Side-chain swaps in a minibinder against RNA 2',3'-cyclic phosphodiesterase

The target is RNA 2',3'-cyclic phosphodiesterase from Prolixibacter.

Target sequence: MSKRTFIAIHIRPEEKLLKFIHELQGKLSKSRINWVNPDTMHLTLRFLGNTTKEQIGQILQEAPGIFNQKAPFEIALRGFGKFGSTQSPKVLWIGLEGDEALSELAAETELMVQSAGFEGVERGFRPHLTLGRVKWLKEADNLKKMLDDYREVVFQQIIVNEVVFYESILKPAGPVYRPIQKFKLEG

Starting binder sequence: TVFAEMIRAEFGMTSDQFIAFVDELERRKERGEVDYEEPDLRYLANLKTQLQAALERARRAAQ

In silico complex, binder last:
């Protein structure tokens, strides 16, 4: 019995970030954008996809020795950005600052999952918090102004003190994320 | 492939859509258009290269 899984840091947006997201959605209300539900926002460390019961068991066995040994650390959510051209953006996101420890955690996570038999992924780590995926943009001038105005804004400080091993369950209304296990950073 | 699944999860795109997306940004760079961030293009181009490699491995394995 297999499950679709990933390993991530849960992000709870605070008032300043929630107000920005609300303003952004209002300024782009005529566009077709798949907005991320704030309750499910996260920073993905590693997407695993189809994961067997045996592989889940291996991750549950290995993860405490890695994650529990890490000290909590702080990052900042800073800067509103996009992937894609200004006229045809595809993803809207918030950037990260102070993310050296997060990059180390992602690398250790990658080594752990490879030892459990997953194919390695060799990509540049470029962390971001996805806000929405753009299907079609109407209000390009509004978006450009918000990109300019919020490029350097610090939205939130985050203490990373927990890693979550998630199941992703596909539902008609979109994916539901269910924690398989949470691991405290206690080092 | 797990890489193609990651692209769909992160970007909401199929493999073909993602490749076309990055290719268009690369063509804009070659034309001297500056409506993107250079570090973002490097990141996306690297993902495209890895996606194409994963698809090629899957194609060869199916033979």

Every gain, loss and unchanged result below, like every structure, is computed rather than measured.

Step 1 swaps phenylalanine 3 to methionine in the binder's first helix, where the ring rests against target Val121. Predicted affinity is far lower than for the starting design. The variant has no reliable placement on the target; a flexible chain may be a poor substitute for the flat ring.

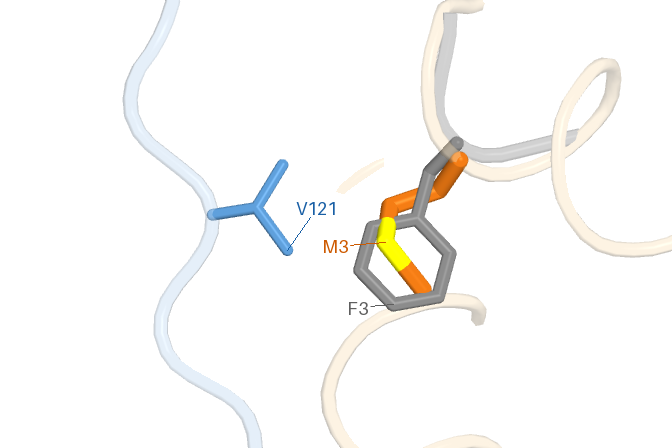
Phenylalanine 3 to methionine, overlaid on the earlier pose near target Val121, with the old side chain gray, the new orange and target residues blue. Throughout, dashed lines are the polar contacts of just the one model drawn; only those that persist from model to model count as bonds in the text.

Step 2 changes phenylalanine 11 to glutamate and glutamine 50 to histidine. Binder Phe11, in the first helix, lies against target Phe83 and Val91, while Gln50, in the third, touches target Glu122 and hydrogen-bonds to its backbone. The pair ranks lower, and its position is uncertain. Putting a charge against a nonpolar patch is a plausible cost, although neither swap is tested alone.

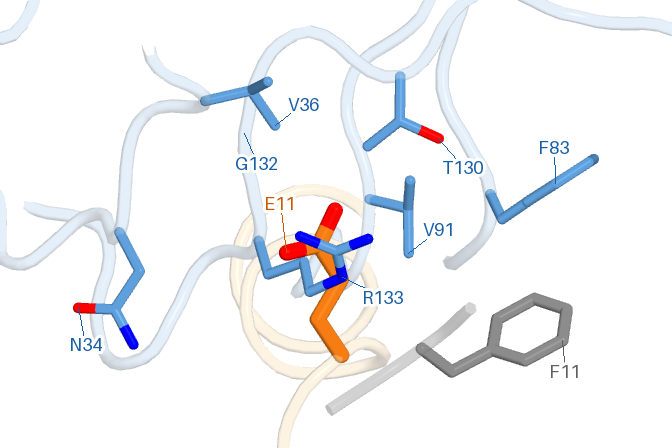
Phenylalanine 11 to glutamate, overlaid on the earlier pose near target Phe83, Val91 and Arg133.

Step 3 combines glutamate 5 to serine, methionine 6 to leucine, leucine 47 to arginine and arginine 57 to alanine. In the first helix, Glu5 and Met6 touch target Phe47, and Glu5 forms a salt bridge with target Arg4. In the third, Leu47 joins Met6 against target Arg123, and Arg57 pairs with target Glu119. By the model, this variant is far less likely to bind. No dependable structure emerges, but removing two salt bridges and adding positive charge near target Arg123 could both contribute.

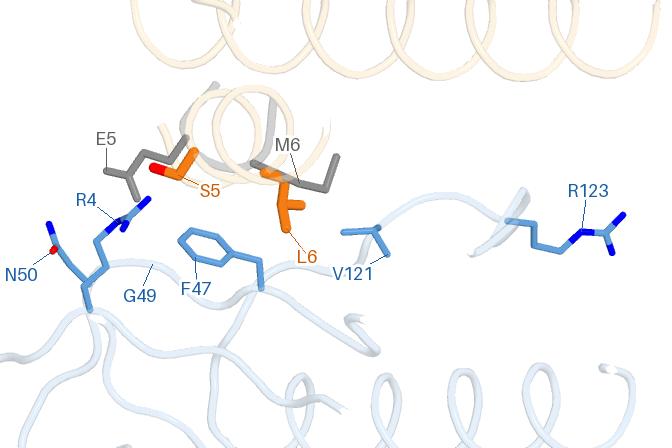
Glutamate 5 to serine and methionine 6 to leucine, with target Arg4, Phe47 and Arg123.

Step 4 swaps valine 2 to alanine and asparagine 46 to serine. Binder Val2 only grazes target Arg46, Phe47 and Leu48, and Asn46, in the third helix, brushes target Glu122, Arg123 and Gly124. The design ranks far lower and cannot be placed with confidence. Such light contacts do not explain so large a drop.

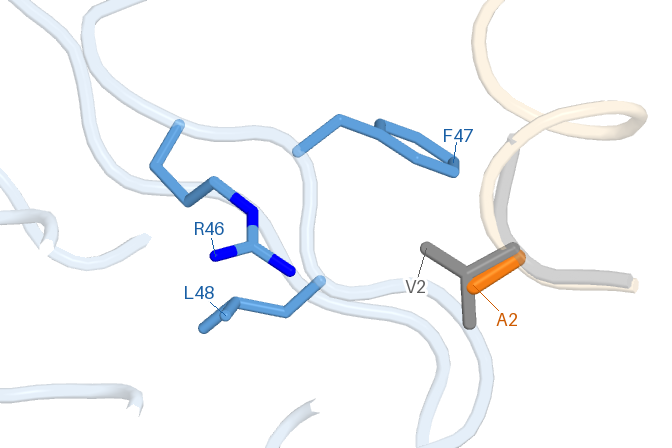
Valine 2 to alanine, overlaid on the earlier pose near target Arg46, Phe47 and Leu48.

Step 5 changes phenylalanine 3 to isoleucine, replacing the ring beside target Val121. Predicted affinity is much lower, and the modelled arrangement is unreliable. Since methionine fares similarly, the position seems to need aromatic size or shape beyond simple hydrophobicity.

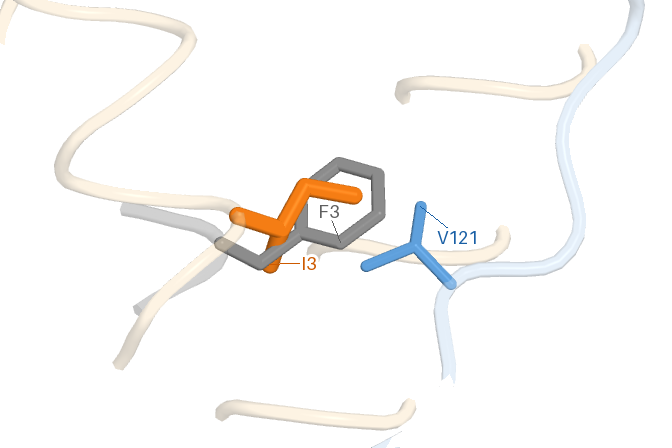
Phenylalanine 3 to isoleucine, overlaid on the earlier pose beside target Val121.

Step 6 swaps glutamate 5 to arginine, reversing the charge of a residue that pairs with target Arg4 and touches Phe47. The variant ranks higher and replaces the starting design as the running best. Binder Arg5 stays on target Phe47, despite the like charge of Arg4 nearby. Elsewhere, binder Phe3 reaches target Arg123, and binder Asn46 hydrogen-bonds to the backbone of target Glu122; these gains may outweigh the repulsion.

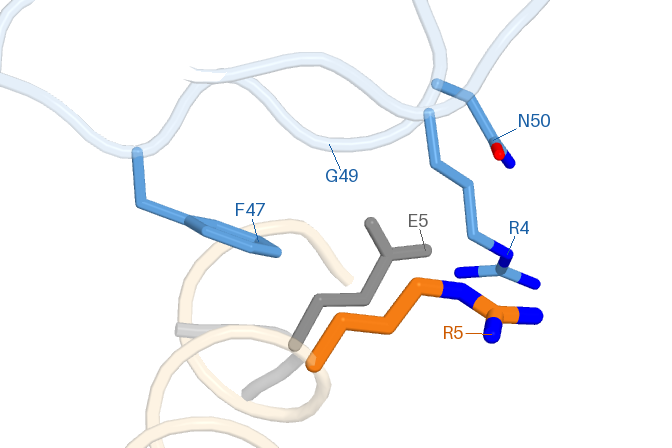
Glutamate 5 to arginine, with target Arg4 and Phe47.

Step 7 changes methionine 6 to isoleucine and proline 39 to glutamine. Binder Met6 contacts target Phe47 and Arg123, whereas Pro39, in the third helix, scarcely reaches target Arg126. Predicted affinity is higher, and both swaps carry forward. Ile6 sits against target Phe47 and Val121, and Gln39 against target Arg126, although binder Phe3 leaves target Arg123. Either new contact could account for the gain.

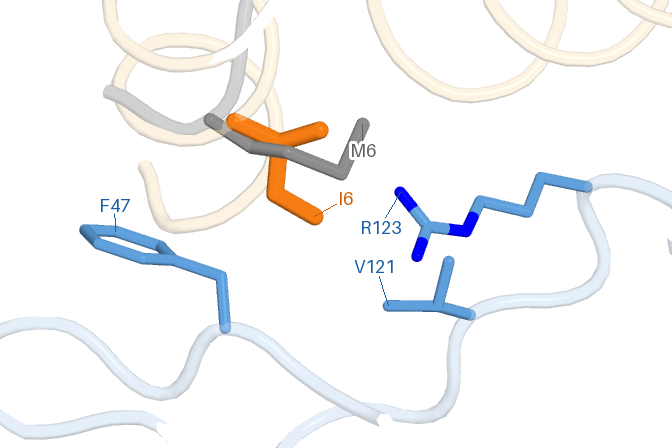
Methionine 6 to isoleucine, with target Phe47, Val121 and Arg123.

Step 8 swaps tyrosine 36 to glutamate in a binder loop, where the tyrosine makes only glancing contact with target Lys82. The model finds this design less likely to bind. Glu36 nevertheless forms a salt bridge with target Lys82, touches Gly84 and hydrogen-bonds to the Ser85 backbone, so the contacts leave the loss unexplained.

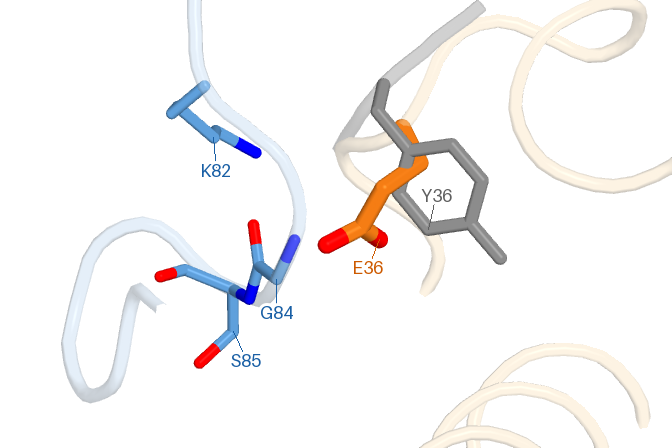
Tyrosine 36 to glutamate, with target Lys82, Gly84 and Ser85.

Step 9 combines glutamate 10 to alanine with asparagine 46 to arginine. Glu10, in the first helix, pairs with target Arg123 and hydrogen-bonds to His128 and, through its own backbone, Arg133. Binder Asn46 bonds to the target's Glu122 backbone and touches Arg123. The variant ranks far lower, with no trustworthy placement. Removing an acid while adding a base probably suits the surroundings of target Arg123 poorly.

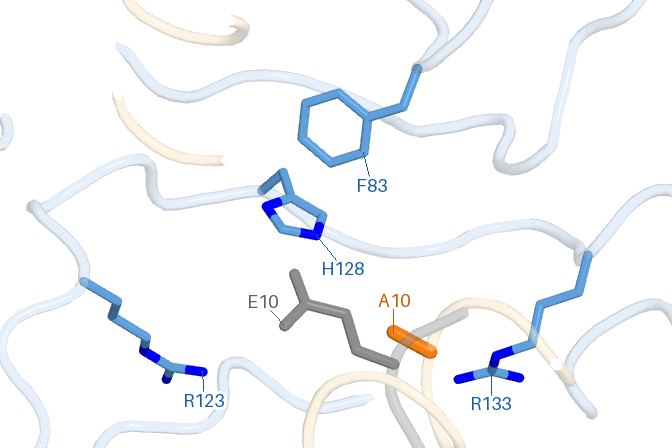
Glutamate 10 to alanine, overlaid on the earlier pose near target Arg123, His128 and Arg133.

Step 10 returns arginine 5 to glutamate and swaps asparagine 46 to phenylalanine. Binder Arg5 touches target Phe47, while Asn46 contacts target Glu122 and Arg123. The result is more likely to bind, by the model, and becomes the running best. Glu5 regains its salt bridge with target Arg4, and Phe46 trades a hydrogen bond for packing along target Glu122, Arg123 and Gly124. Binder Phe3 recovers target Arg123, while Ile6 loses target Val121. Because glutamate 5 ranks below arginine in step 6, the ring seems the likelier contributor, though it is not isolated.

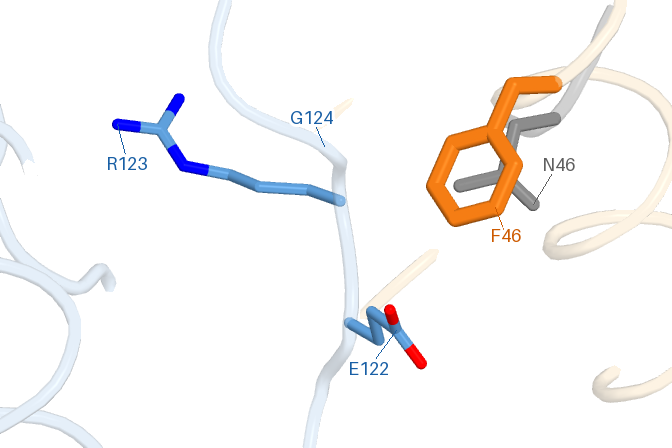
Asparagine 46 to phenylalanine, with target Glu122, Arg123 and Gly124.

Step 11 changes isoleucine 6 to methionine at its contact with target Phe47. Predicted affinity is essentially unchanged, so isoleucine stays. Met6 keeps that contact and adds target Arg123, while binder Glu10 shifts a hydrogen bond from target His128 to Thr44. Either nonpolar side chain apparently covers the target's ring adequately.

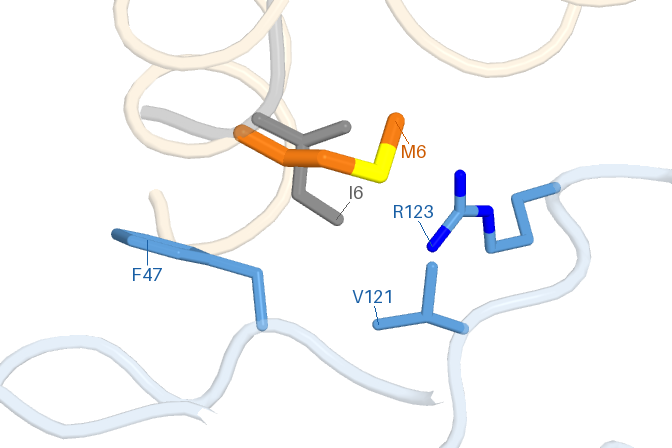
Isoleucine 6 to methionine, with target Phe47, Val121 and Arg123.

Step 12 swaps aspartate 40 to glycine and arginine 57 to valine, both in the third helix. Asp40 touches target Phe83 and pairs with Arg126, while binder Arg57 pairs with target Glu119. This design ranks lower. Gly40 hardly reaches the aspartate's partners, Val57 makes no lasting contact, and binder Gln39 leaves target Arg126. Binder Val2, Ile6 and Glu37 gain contacts with target Val121, Arg123 and Arg126, respectively, but these seem insufficient to offset the lost salt bridges. Glycine may also loosen the helix.

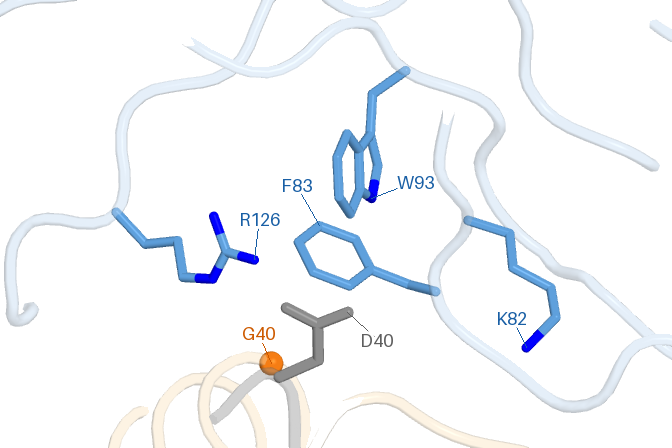
Aspartate 40 to glycine, with target Phe83, Trp93 and Arg126.

Step 13 combines alanine 9 to phenylalanine, valine 34 to serine, tyrosine 36 to glutamate and glutamine 39 to proline. Ala9, in the first helix, hydrogen-bonds through its backbone to target Arg133. In the binder loop, Val34 has no stable partner and Tyr36 grazes target Lys82, while nearby Gln39 touches target Arg126. Predicted affinity is higher, and all four swaps enter the running best.

Phe9 retains the backbone bond and nestles against target Phe6, Phe47 and Tyr177. Binder Glu36 pairs with target Lys82, touches Phe83 and Gly84, and bonds to the latter's backbone. Binder Ser34 and Pro39 contribute little or no contact. Elsewhere, binder Ile6 regains target Val121, Asp40 reaches target Trp93, and Glu10 exchanges target His128 for Thr44. Filling the aromatic patch is a plausible explanation, particularly as Glu36 alone ranks lower in step 8, but the contributions cannot be separated.

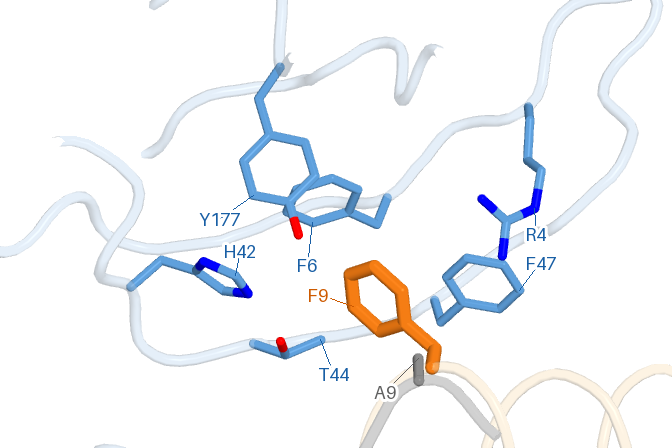
Alanine 9 to phenylalanine, with target Phe6, Phe47 and Tyr177.

Step 14 changes glutamate 10 to isoleucine and leucine 47 to isoleucine. Binder Glu10 hydrogen-bonds to target Thr44 and Arg133, and Leu47 lies against target Arg123. The model rates binding as less likely. Both isoleucines, along with binder Phe3 and Ile6, now touch target Phe125. The backbone bond to target Arg133 survives, but the Thr44 bond disappears, and binder Phe3, Phe11 and Glu36 lose packing against target Arg123, Val91 and Gly84, respectively. Together with step 9, this suggests a preference for glutamate at position 10, though neither step isolates it.

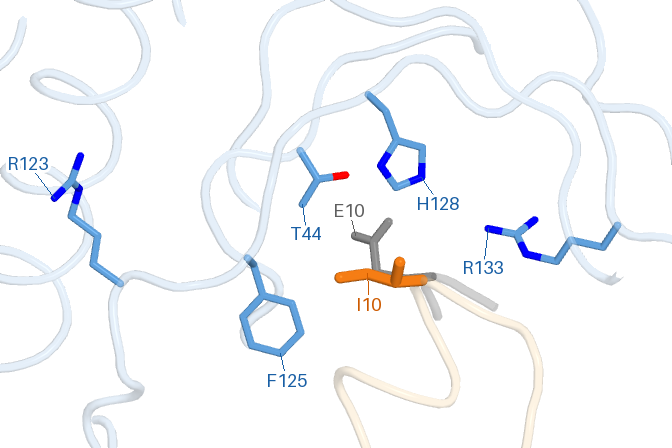
Glutamate 10 to isoleucine, with target Thr44, Phe125 and Arg133.

Step 15 swaps glutamate 36 to aspartate, shortening the acid that contacts target Lys82, Phe83 and Gly84. The variant ranks about the same, leaving the running best in place. Asp36 loses target Phe83 but preserves the salt bridge and the Gly84 contacts, which may explain why either length serves.

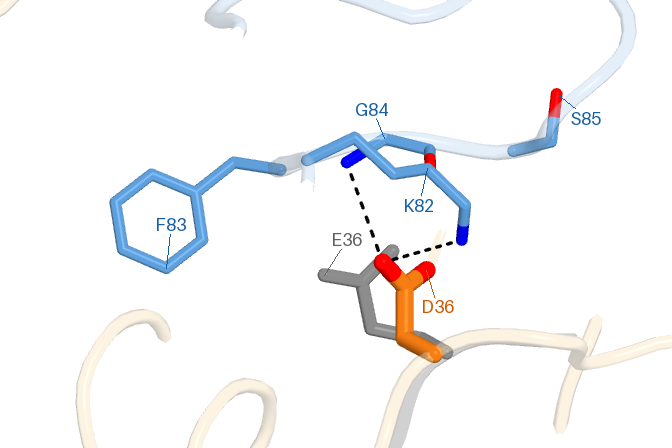
Glutamate 36 to aspartate, with target Lys82, Phe83 and Gly84.

The overall best is the design from step 13, which ranks far higher than the start and has a confidently predicted interface. It differs from the start by Ile6, Phe9, Ser34, Glu36 and Phe46.

Final binder sequence: TVFAEIIRFEFGMTSDQFIAFVDELERRKERGESDEEEPDLRYLAFLKTQLQAALERARRAAQ

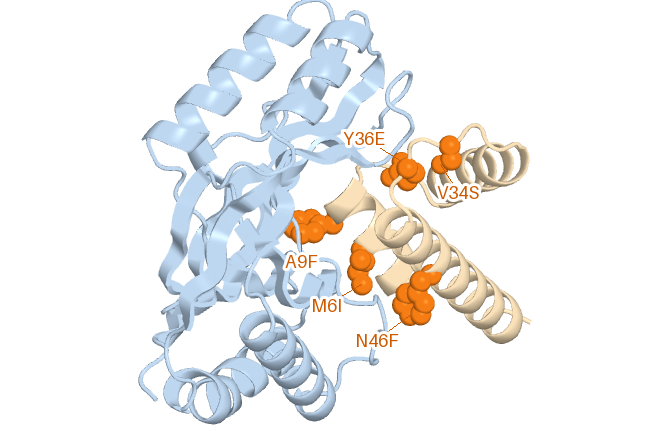
The final complex, with the target pale blue, the binder pale orange and side chains that differ from the start as orange spheres.

The predictions favor a binder that covers the target's nonpolar surfaces with aromatic rings. The clearest case is binder Phe3, against target Val121 and Arg123. Combined swaps also support Phe9 against target Phe6, Phe47 and Tyr177, Phe11 against target Phe83 and Val91, and Phe46 along the target loop around Arg123. Binder position 6 accepts isoleucine or methionine. Binder Phe21, Tyr43 and Leu44 also surround target Phe83, but remain untested.

Around this core, the favored design places acids near basic and polar groups: Glu10 by target Thr44, Glu37 by target Arg151, Asp40 by target Arg126, and Asp35 plus either acid at position 36 by target Lys82. Charge pairing alone does not ensure higher predicted affinity, as the single swaps at positions 5 and 36 show. The predictions argue against methionine or isoleucine at position 3 and, less directly, against charging position 11, removing the acids at 10 or 40, shrinking positions 2 and 46 together, or placing arginine at 46 or 47 beside target Arg123.